Interviewer: The target is holo-[acyl-carrier-protein] synthase from Myxococcia: MRGIGTDIVDVRRLSRSMRRQASFVEMVFSENERRFCDAQPRPDRHYAARFAAKEAFLKALGMGVFGGVALREIEVVREPGGASLLRLGPTAAAALRQAGGDHPLLSLSHQREMALAFVVVP

The starting nanobody, numbered sequentially, is: EVQLVESGGGLVQAGGSLRLSCAASGFTLSENVATWYRQAPGKEREWVAAINSFGVTIYADSVKGRFTISRDNSKNTVYLQMNSLKPEDTAVYYCNVFSERGGYITASYWGQGTQVTVSS

Co-folded model of the target and the binder:
């Protein structure tokens, strides 16, 4: 196993950040992610889960947010049947290969007003 | 003193089930990440499943849908329920637990392993 990362995000805190900074959503989330989240009954919960996934991925590689990988490159994609995957842009994919990884595995969960993410790089 | 003790291994026919246990002492398992690894003869150790401190689980593709990792905090024990076992699941199964702090791994502990043998 090359790396493992866990993150937890307070949905209400993230929601406040998104309202206060007009560019935050576009900077952090891909257009596909925004389209998915905005279609859900509670968009903020889904945004929080995706933010947690991006953070957990960086932690699994031992990187911080200032490591040169744009967060929207770390894209959460929903599969038919409900599974969530990570799809990586060029910079994120290069960082994964540099850490010796091939593909990340993702698991998402929600509890009350918290979003939880767990990333494994085998 | 931190200890991890695996149990529940054995011989089982293909299609059968086993439940492995990993009992922890000397630390609180629920605040840590617990994992299962396995190693077949002559092969490298491979990761099987993990459960984090929030109870979120994740599995290797080769076992997804057949294996379930779970935790009983009252017994400070993590489990691996293995169903629909195949001969290729034959291996020594190791429990690995590690502490994290702010996303960084600070300590890692291994058990001694328990043998699982699946006959055809």
């Amino acid at each position: 196993m090359r790396g493992i990362g866990t993150d937890i995000v307070d949905v209400r805190r993230l929601s406040r950040s998104m309202r206060r900074q007009a560019s935050f959503v576009e900077m952090v989330f891909s257009e596909n992610e925004r389209r998915f989240c905005d279609a859900q009954p509670r968009p903020d919960r889904h945004y929080a889960a995706r933010f947690a996934a991006k953070e957990a991925f960086l932690k699994a590689l031992g990187m911080g947010v200032f490591g040169g990988v744009a967060l929207r490159e770390i894209e959460v994609v929903r599969e038919p049947g409900g599974a969530s995957l990570l799809r990586l842009g060029p910079t994120a994919a290069a960082a994964l290969r540099q850490a010796g990884g091939d593909h990340p595995l993702l698991s998402l969960s929600h509890q009350r007003e918290m979003a939880l993410a767990f990333v494994v790089v085998p | 003193e931190v200890q991890l003790v695996e149990s529940g291994g054995g011989l089982v026919q293909a299609g059968g089930s086993l439940r492995l246990s990993c009992a922890a002492s000397g630390f609180t398992l629920s605040e840590n990440v617990a994992t299962w690894y396995r190693q077949a003869p002559g092969k490298e150790r491979e990761w099987v499943a993990a459960i984090n401190s929030f109870g979120v689980t994740i599995y290797a593709d080769s076992v997804k849908g057949r294996f379930t990792i779970s935790r009983d905090n009252s017994k400070n024990t993590v489990y691996l329920q293995m169903n629909s076992l195949k001969p290729e699941d034959t291996a020594v199964y190791y429990c690995n637990v590690f502490s994290e702090r702010g996303g960084y791994i600070t300590a890692s502990y291994w058990g001694q392993g328990t043998q699982v043998t699946v006959s055809s």

Designer: Every structure and binding outcome here comes from computation, with nothing measured.

Interviewer: The first candidate carries N52D in the nanobody's CDR2. What does N52 touch, and would the variant outcompete the start?

Designer: The starting design, our template, has no reliable modelled placement, so its contacts are unknown. The variant is predicted to lose, and it has no dependable placement either.

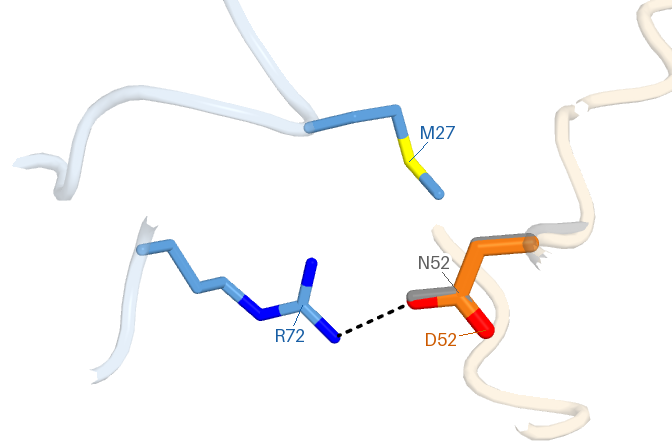
N52D is shown near target M27 and R72, with the old side chain gray, the new one orange and target residues blue. Only one of the repeated predictions is pictured each time, with dashes for its possible hydrogen bonds; a bond that most other predictions lack is treated as absent in the text.

Interviewer: Evaluate I58F and Y59R in CDR2 with G103T in CDR3: better, worse or equivalent?

Designer: A worse binder, by prediction. Neither the old nor the new residues have trustworthy contacts to explain it.

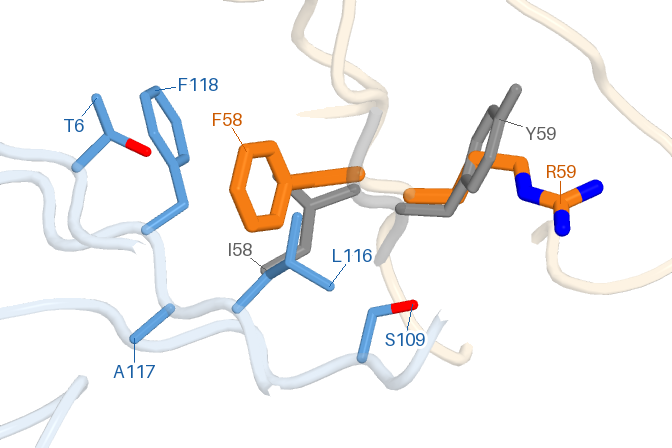
I58F and Y59R are shown with target T6, S109, L116, A117 and F118.

Interviewer: Where does T35W in CDR1, combined with Y59V and CDR3's F98L, land relative to the template?

Designer: Below it in predicted binding. The docking stays uncertain, and no single substitution can be blamed.

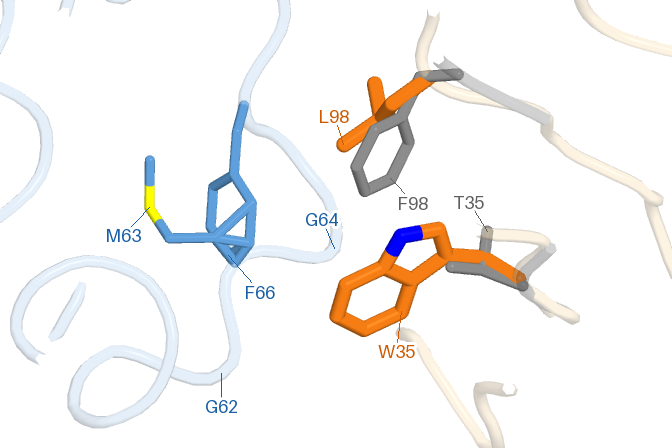
T35W and F98L are shown with target G62, M63, G64 and F66.

Interviewer: Is binding impaired by N52V alone?

Designer: Yes, in the model. Valine replaces a polar amide with a small hydrophobic branch, but no clear interface emerges.

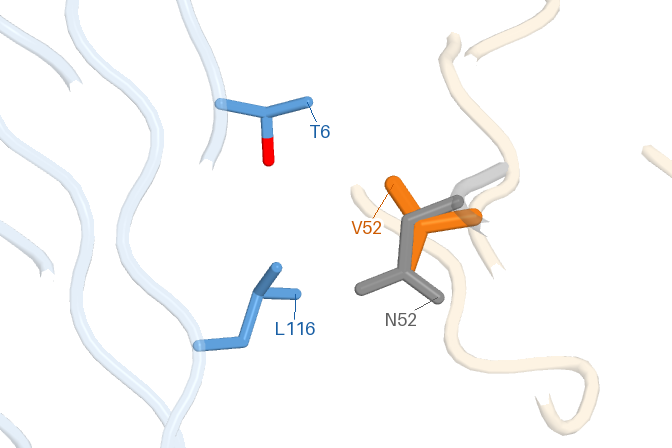
N52V is shown with target T6 and L116.

Interviewer: Would F54G, which removes an aromatic ring from CDR2, outcompete the template?

Designer: No, it is expected to lose. Glycine also loosens a backbone, though I cannot tell whether that matters here.

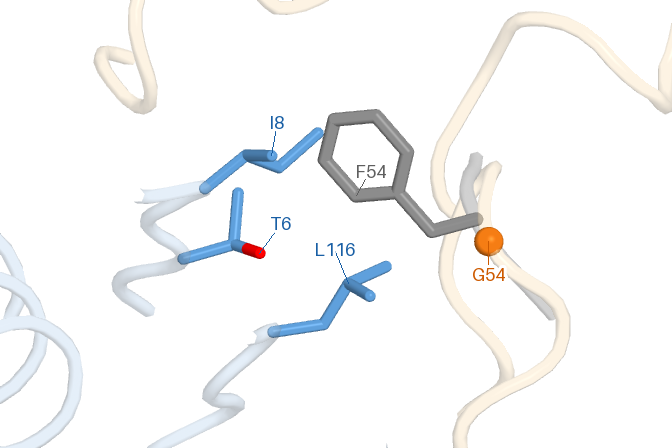
F54G is shown with target T6, I8 and L116.

Interviewer: How do you rate A50M in CDR2 with E100Q and G103Q in CDR3?

Designer: Predicted to bind worse. These add bulk and remove a negative charge, without settling the nanobody anywhere.

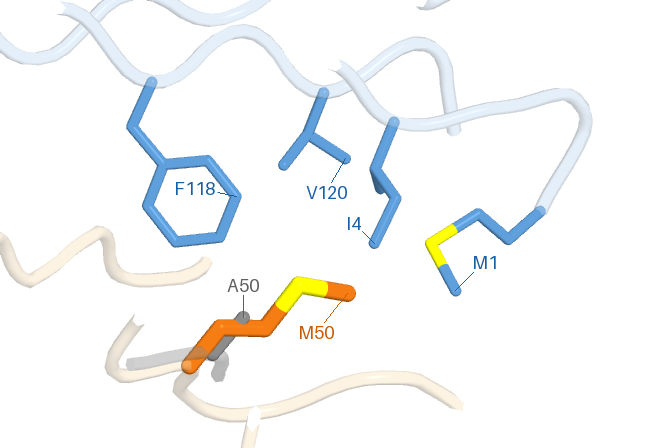
A50M is shown with target M1, I4, F118 and V120.

Interviewer: Where does a CDR2 carrying I51W, N52F and V56L land?

Designer: Below the template, as computed. Three larger hydrophobic side chains still produce no convincing complex.

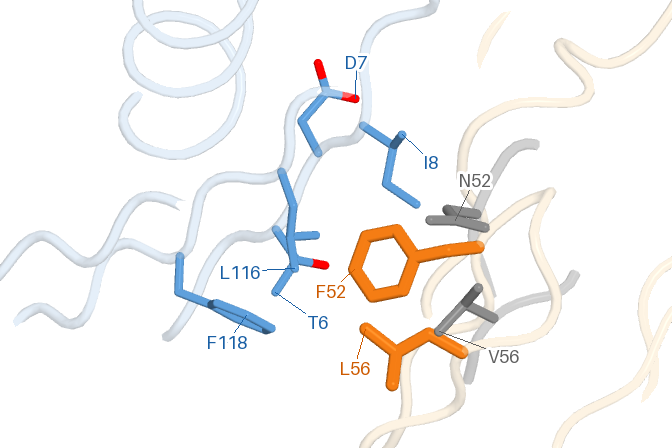
N52F and V56L are shown with target T6, D7, I8, L116 and F118.

Interviewer: Does a positive charge, N52K, impair binding?

Designer: The prediction says it does. Acidic, hydrophobic and basic replacements all trail asparagine here, for reasons the uncertain structures cannot reveal.

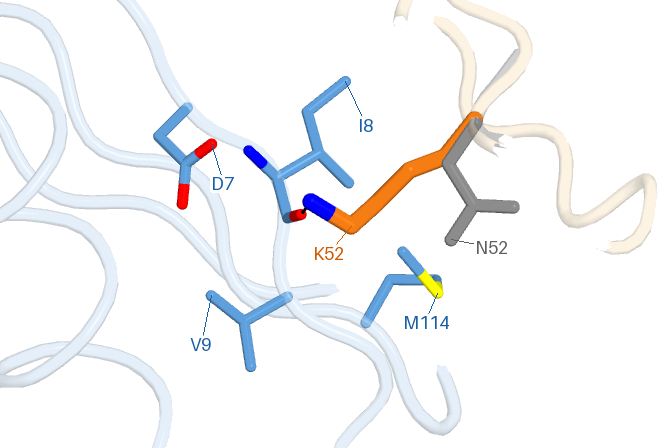
N52K is shown with target D7, I8, V9 and M114.

Interviewer: Would N52D and I58F, joined by E100D, beat the template?

Designer: No, they are predicted to lose, again with no contacts I can trust.

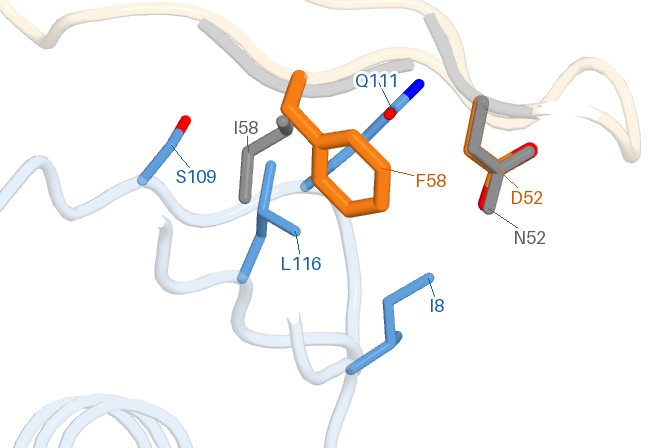
I58F and N52D are shown with target I8, S109, Q111 and L116.

Interviewer: Is T57N, in CDR2, better, worse or equivalent?

Designer: About equivalent in predicted binding. One small polar residue replaces another, the placement remains unresolved, and we keep the starting template.

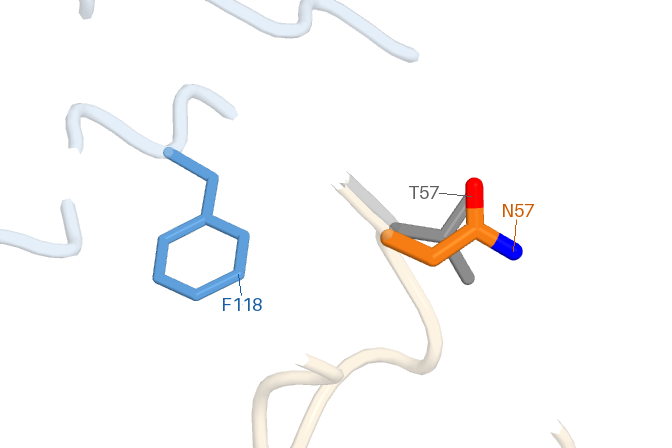
T57N is shown with target F118.

Interviewer: Where does the candidate with F54V, V56M and F98Y land?

Designer: The old residues have no assignable contacts. The candidate is predicted far above the template and replaces it, now with a credible docking. Binder M56 lies against target S107, L108, L116, A117 and F118, all in strands. Binder V54 meets target L116, while binder Y98 rests on target M1 and I4.

Methionine is long and flexible, so it plausibly moulds to this largely hydrophobic sheet surface where valine would fall short. But the three substitutions arrive together, so they share the credit.

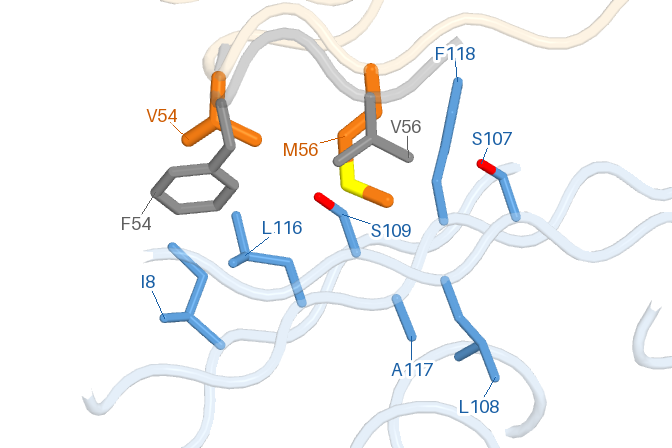
V56M and F54V are shown with target I8, S107, L108, S109, L116, A117 and F118.

Interviewer: Binder T57 only grazes target S107 and F118. Is binding impaired by T57S?

Designer: No, it is predicted to be preserved. Serine grazes the same pair, suggesting that threonine's methyl group contributes little. The template keeps T57.

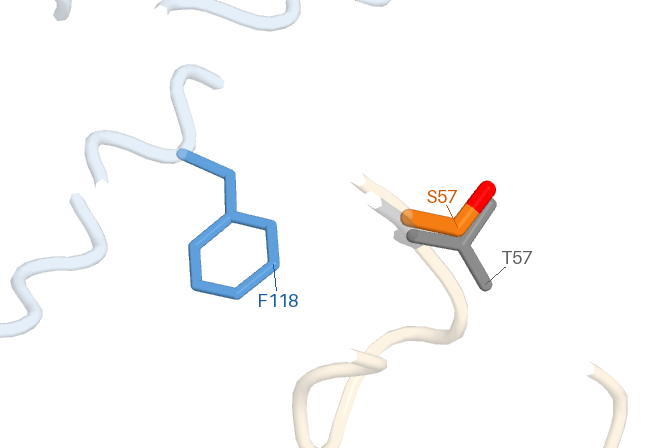
T57S is shown with target F118.

Interviewer: Next come I58P, Y59P and G103T. Binder I58 sits against target L105, L106, S107, F118, V119 and V120. Binder Y59 brushes target L105, and G103 brushes target I4 and K59. Would this variant outcompete the template?

Designer: No, it is predicted to lose by a wide margin, and the docking becomes unreliable. Proline lacks a backbone NH and fits strands poorly, so two in succession may distort the segment that presents residue 58. G103T could also contribute.

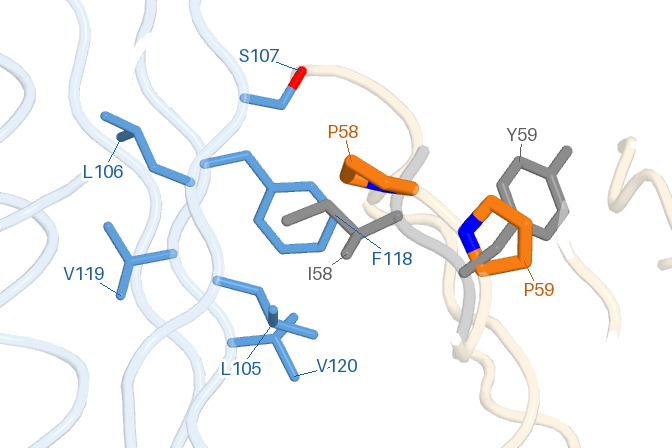
I58P and Y59P are shown with target L105, L106, S107, F118, V119 and V120.

Interviewer: Evaluate T35L, N52A and I58R. Binder T35 lightly touches target M1, N52 hydrogen-bonds to target T6 and leans on F118, and I58 covers that same strand patch.

Designer: A far worse binder, by prediction, with no dependable placement. Arginine would put a charge against mostly hydrophobic side chains, and alanine cannot make the amide's hydrogen bond. Either might hurt, as might the bulkier leucine; this candidate cannot separate them.

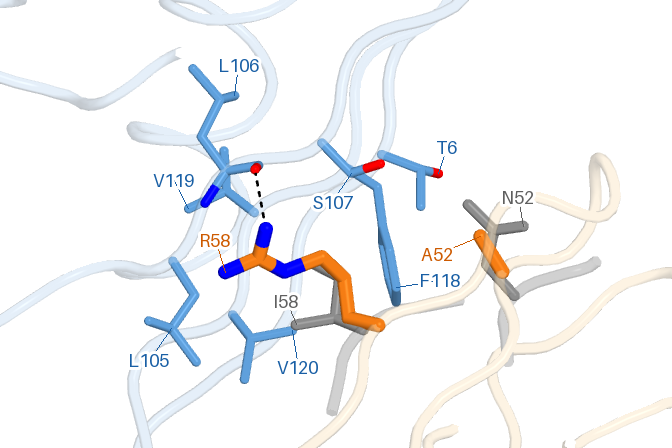
I58R and N52A are shown with target T6, L105, L106, S107, F118, V119 and V120.

Interviewer: The binder's I105, in CDR3, has no consistent target contact. Where does I105V land?

Designer: Above the template in predicted binding, so it is carried forward. V105 now nestles against target I4. Its neighbour Y104 gains packing against target K59 and a hydrogen bond to the backbone of target M63. Dropping one carbon may let the loop settle closer, so part of the benefit probably comes through that neighbour.

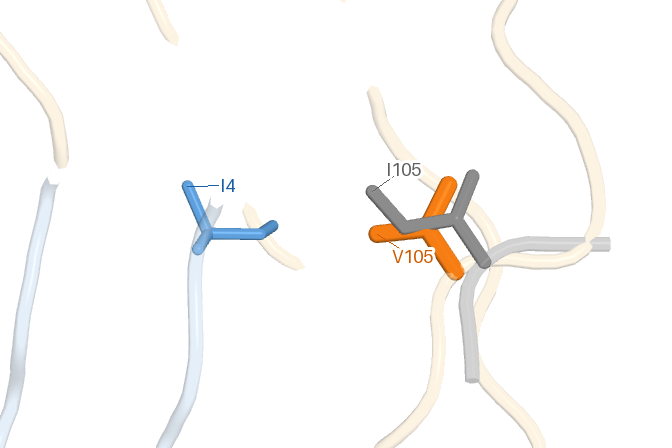
I105V is shown with target I4.

Interviewer: Is binding impaired by V54Y, G103T and V105L? Binder V54 touches target L116, G103 skims target K59, and V105 contacts target I4.

Designer: No, predicted binding holds about level, and the template stays. Binder Y54 reaches target T6 and I8 as well as L116, and T103 meets target G62. However, the binder's L105 has no lasting contact, its Y104 loses packing on target K59 and G62, and its framework Y37 loses packing on target M1. The gains and losses may simply cancel.

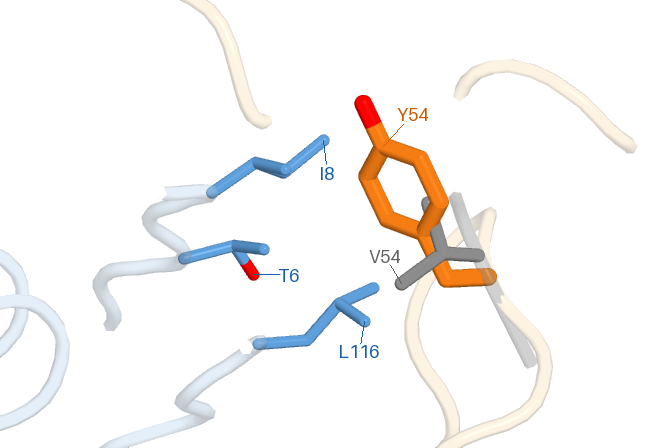
V54Y is shown with target T6, I8 and L116.

Interviewer: Binder E100 makes only glancing contact with target I4. Would E100M outcompete the template?

Designer: Yes, it is predicted to, and it becomes the template. M100 packs against I4, plausibly because an uncharged, hydrophobic chain suits isoleucine better than a carboxylate does. Elsewhere, binder V33 gains contact with target F118, M56 reaches target S109, and the backbone of G102 hydrogen-bonds to target K59. Binder N52 loses its hydrogen bond to target T6, so that bond appears dispensable.

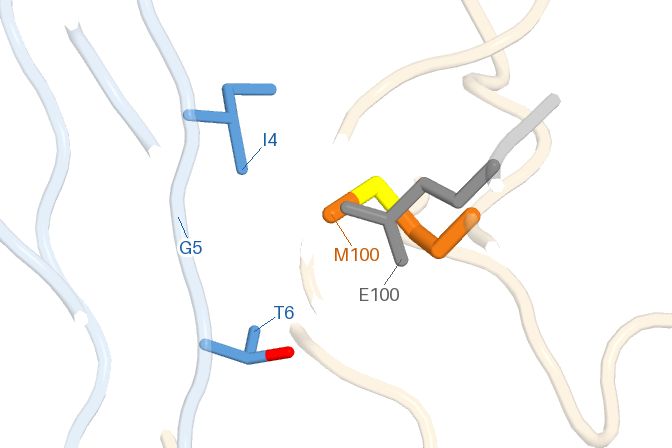
E100M is shown with target I4, G5 and T6.

Interviewer: Which design is best overall?

Designer: That one, carrying F54V, V56M, F98Y, E100M and I105V. It is predicted to bind far better than the start, with a confidently modelled interface: EVQLVESGGGLVQAGGSLRLSCAASGFTLSENVATWYRQAPGKEREWVAAINSVGMTIYADSVKGRFTISRDNSKNTVYLQMNSLKPEDTAVYYCNVYSMRGGYVTASYWGQGTQVTVSS

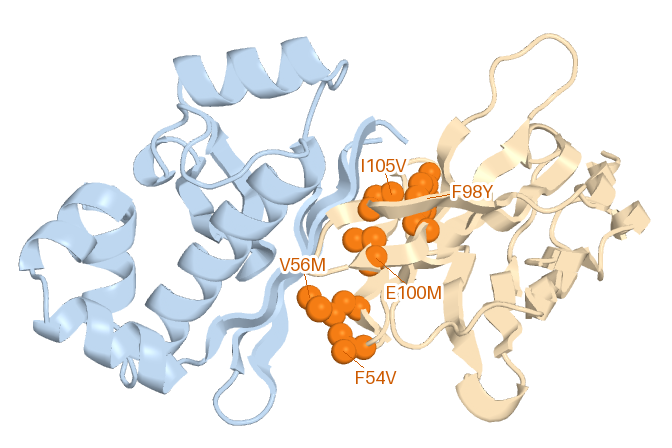
The final complex is shown with the target pale blue, the binder pale orange and side chains that differ from the start as orange spheres.

Interviewer: What does this target want from a binder?

Designer: The predictions favor hydrophobic coverage of its strands, L105 to S109 and L116 to V120. A flexible methionine at binder position 56 and a branched isoleucine at 58 cover most of that surface. Binder V33, A50 and N52 gather around target F118, V54 touches target L116, and framework W47 covers target M1, L105, V120 and P122.

At target M1 and I4, they favor aromatic and uncharged side chains: binder Y37 on M1, Y98 on both, and M100 on I4. Binder position 105 does better with valine than isoleucine, apparently by helping position the loop.

Hydrogen bonds complete the modelled interface. Binder Y37 and Y104 bond to the backbones of target M1 and M63, respectively, while the backbones of binder G102 and G103 engage target K59 and T6.

Binder position 57 accepts serine or threonine. The predictions argue against glutamate at 100 and, less certainly because other substitutions accompany them, against arginine at 58 or prolines at 58 and 59.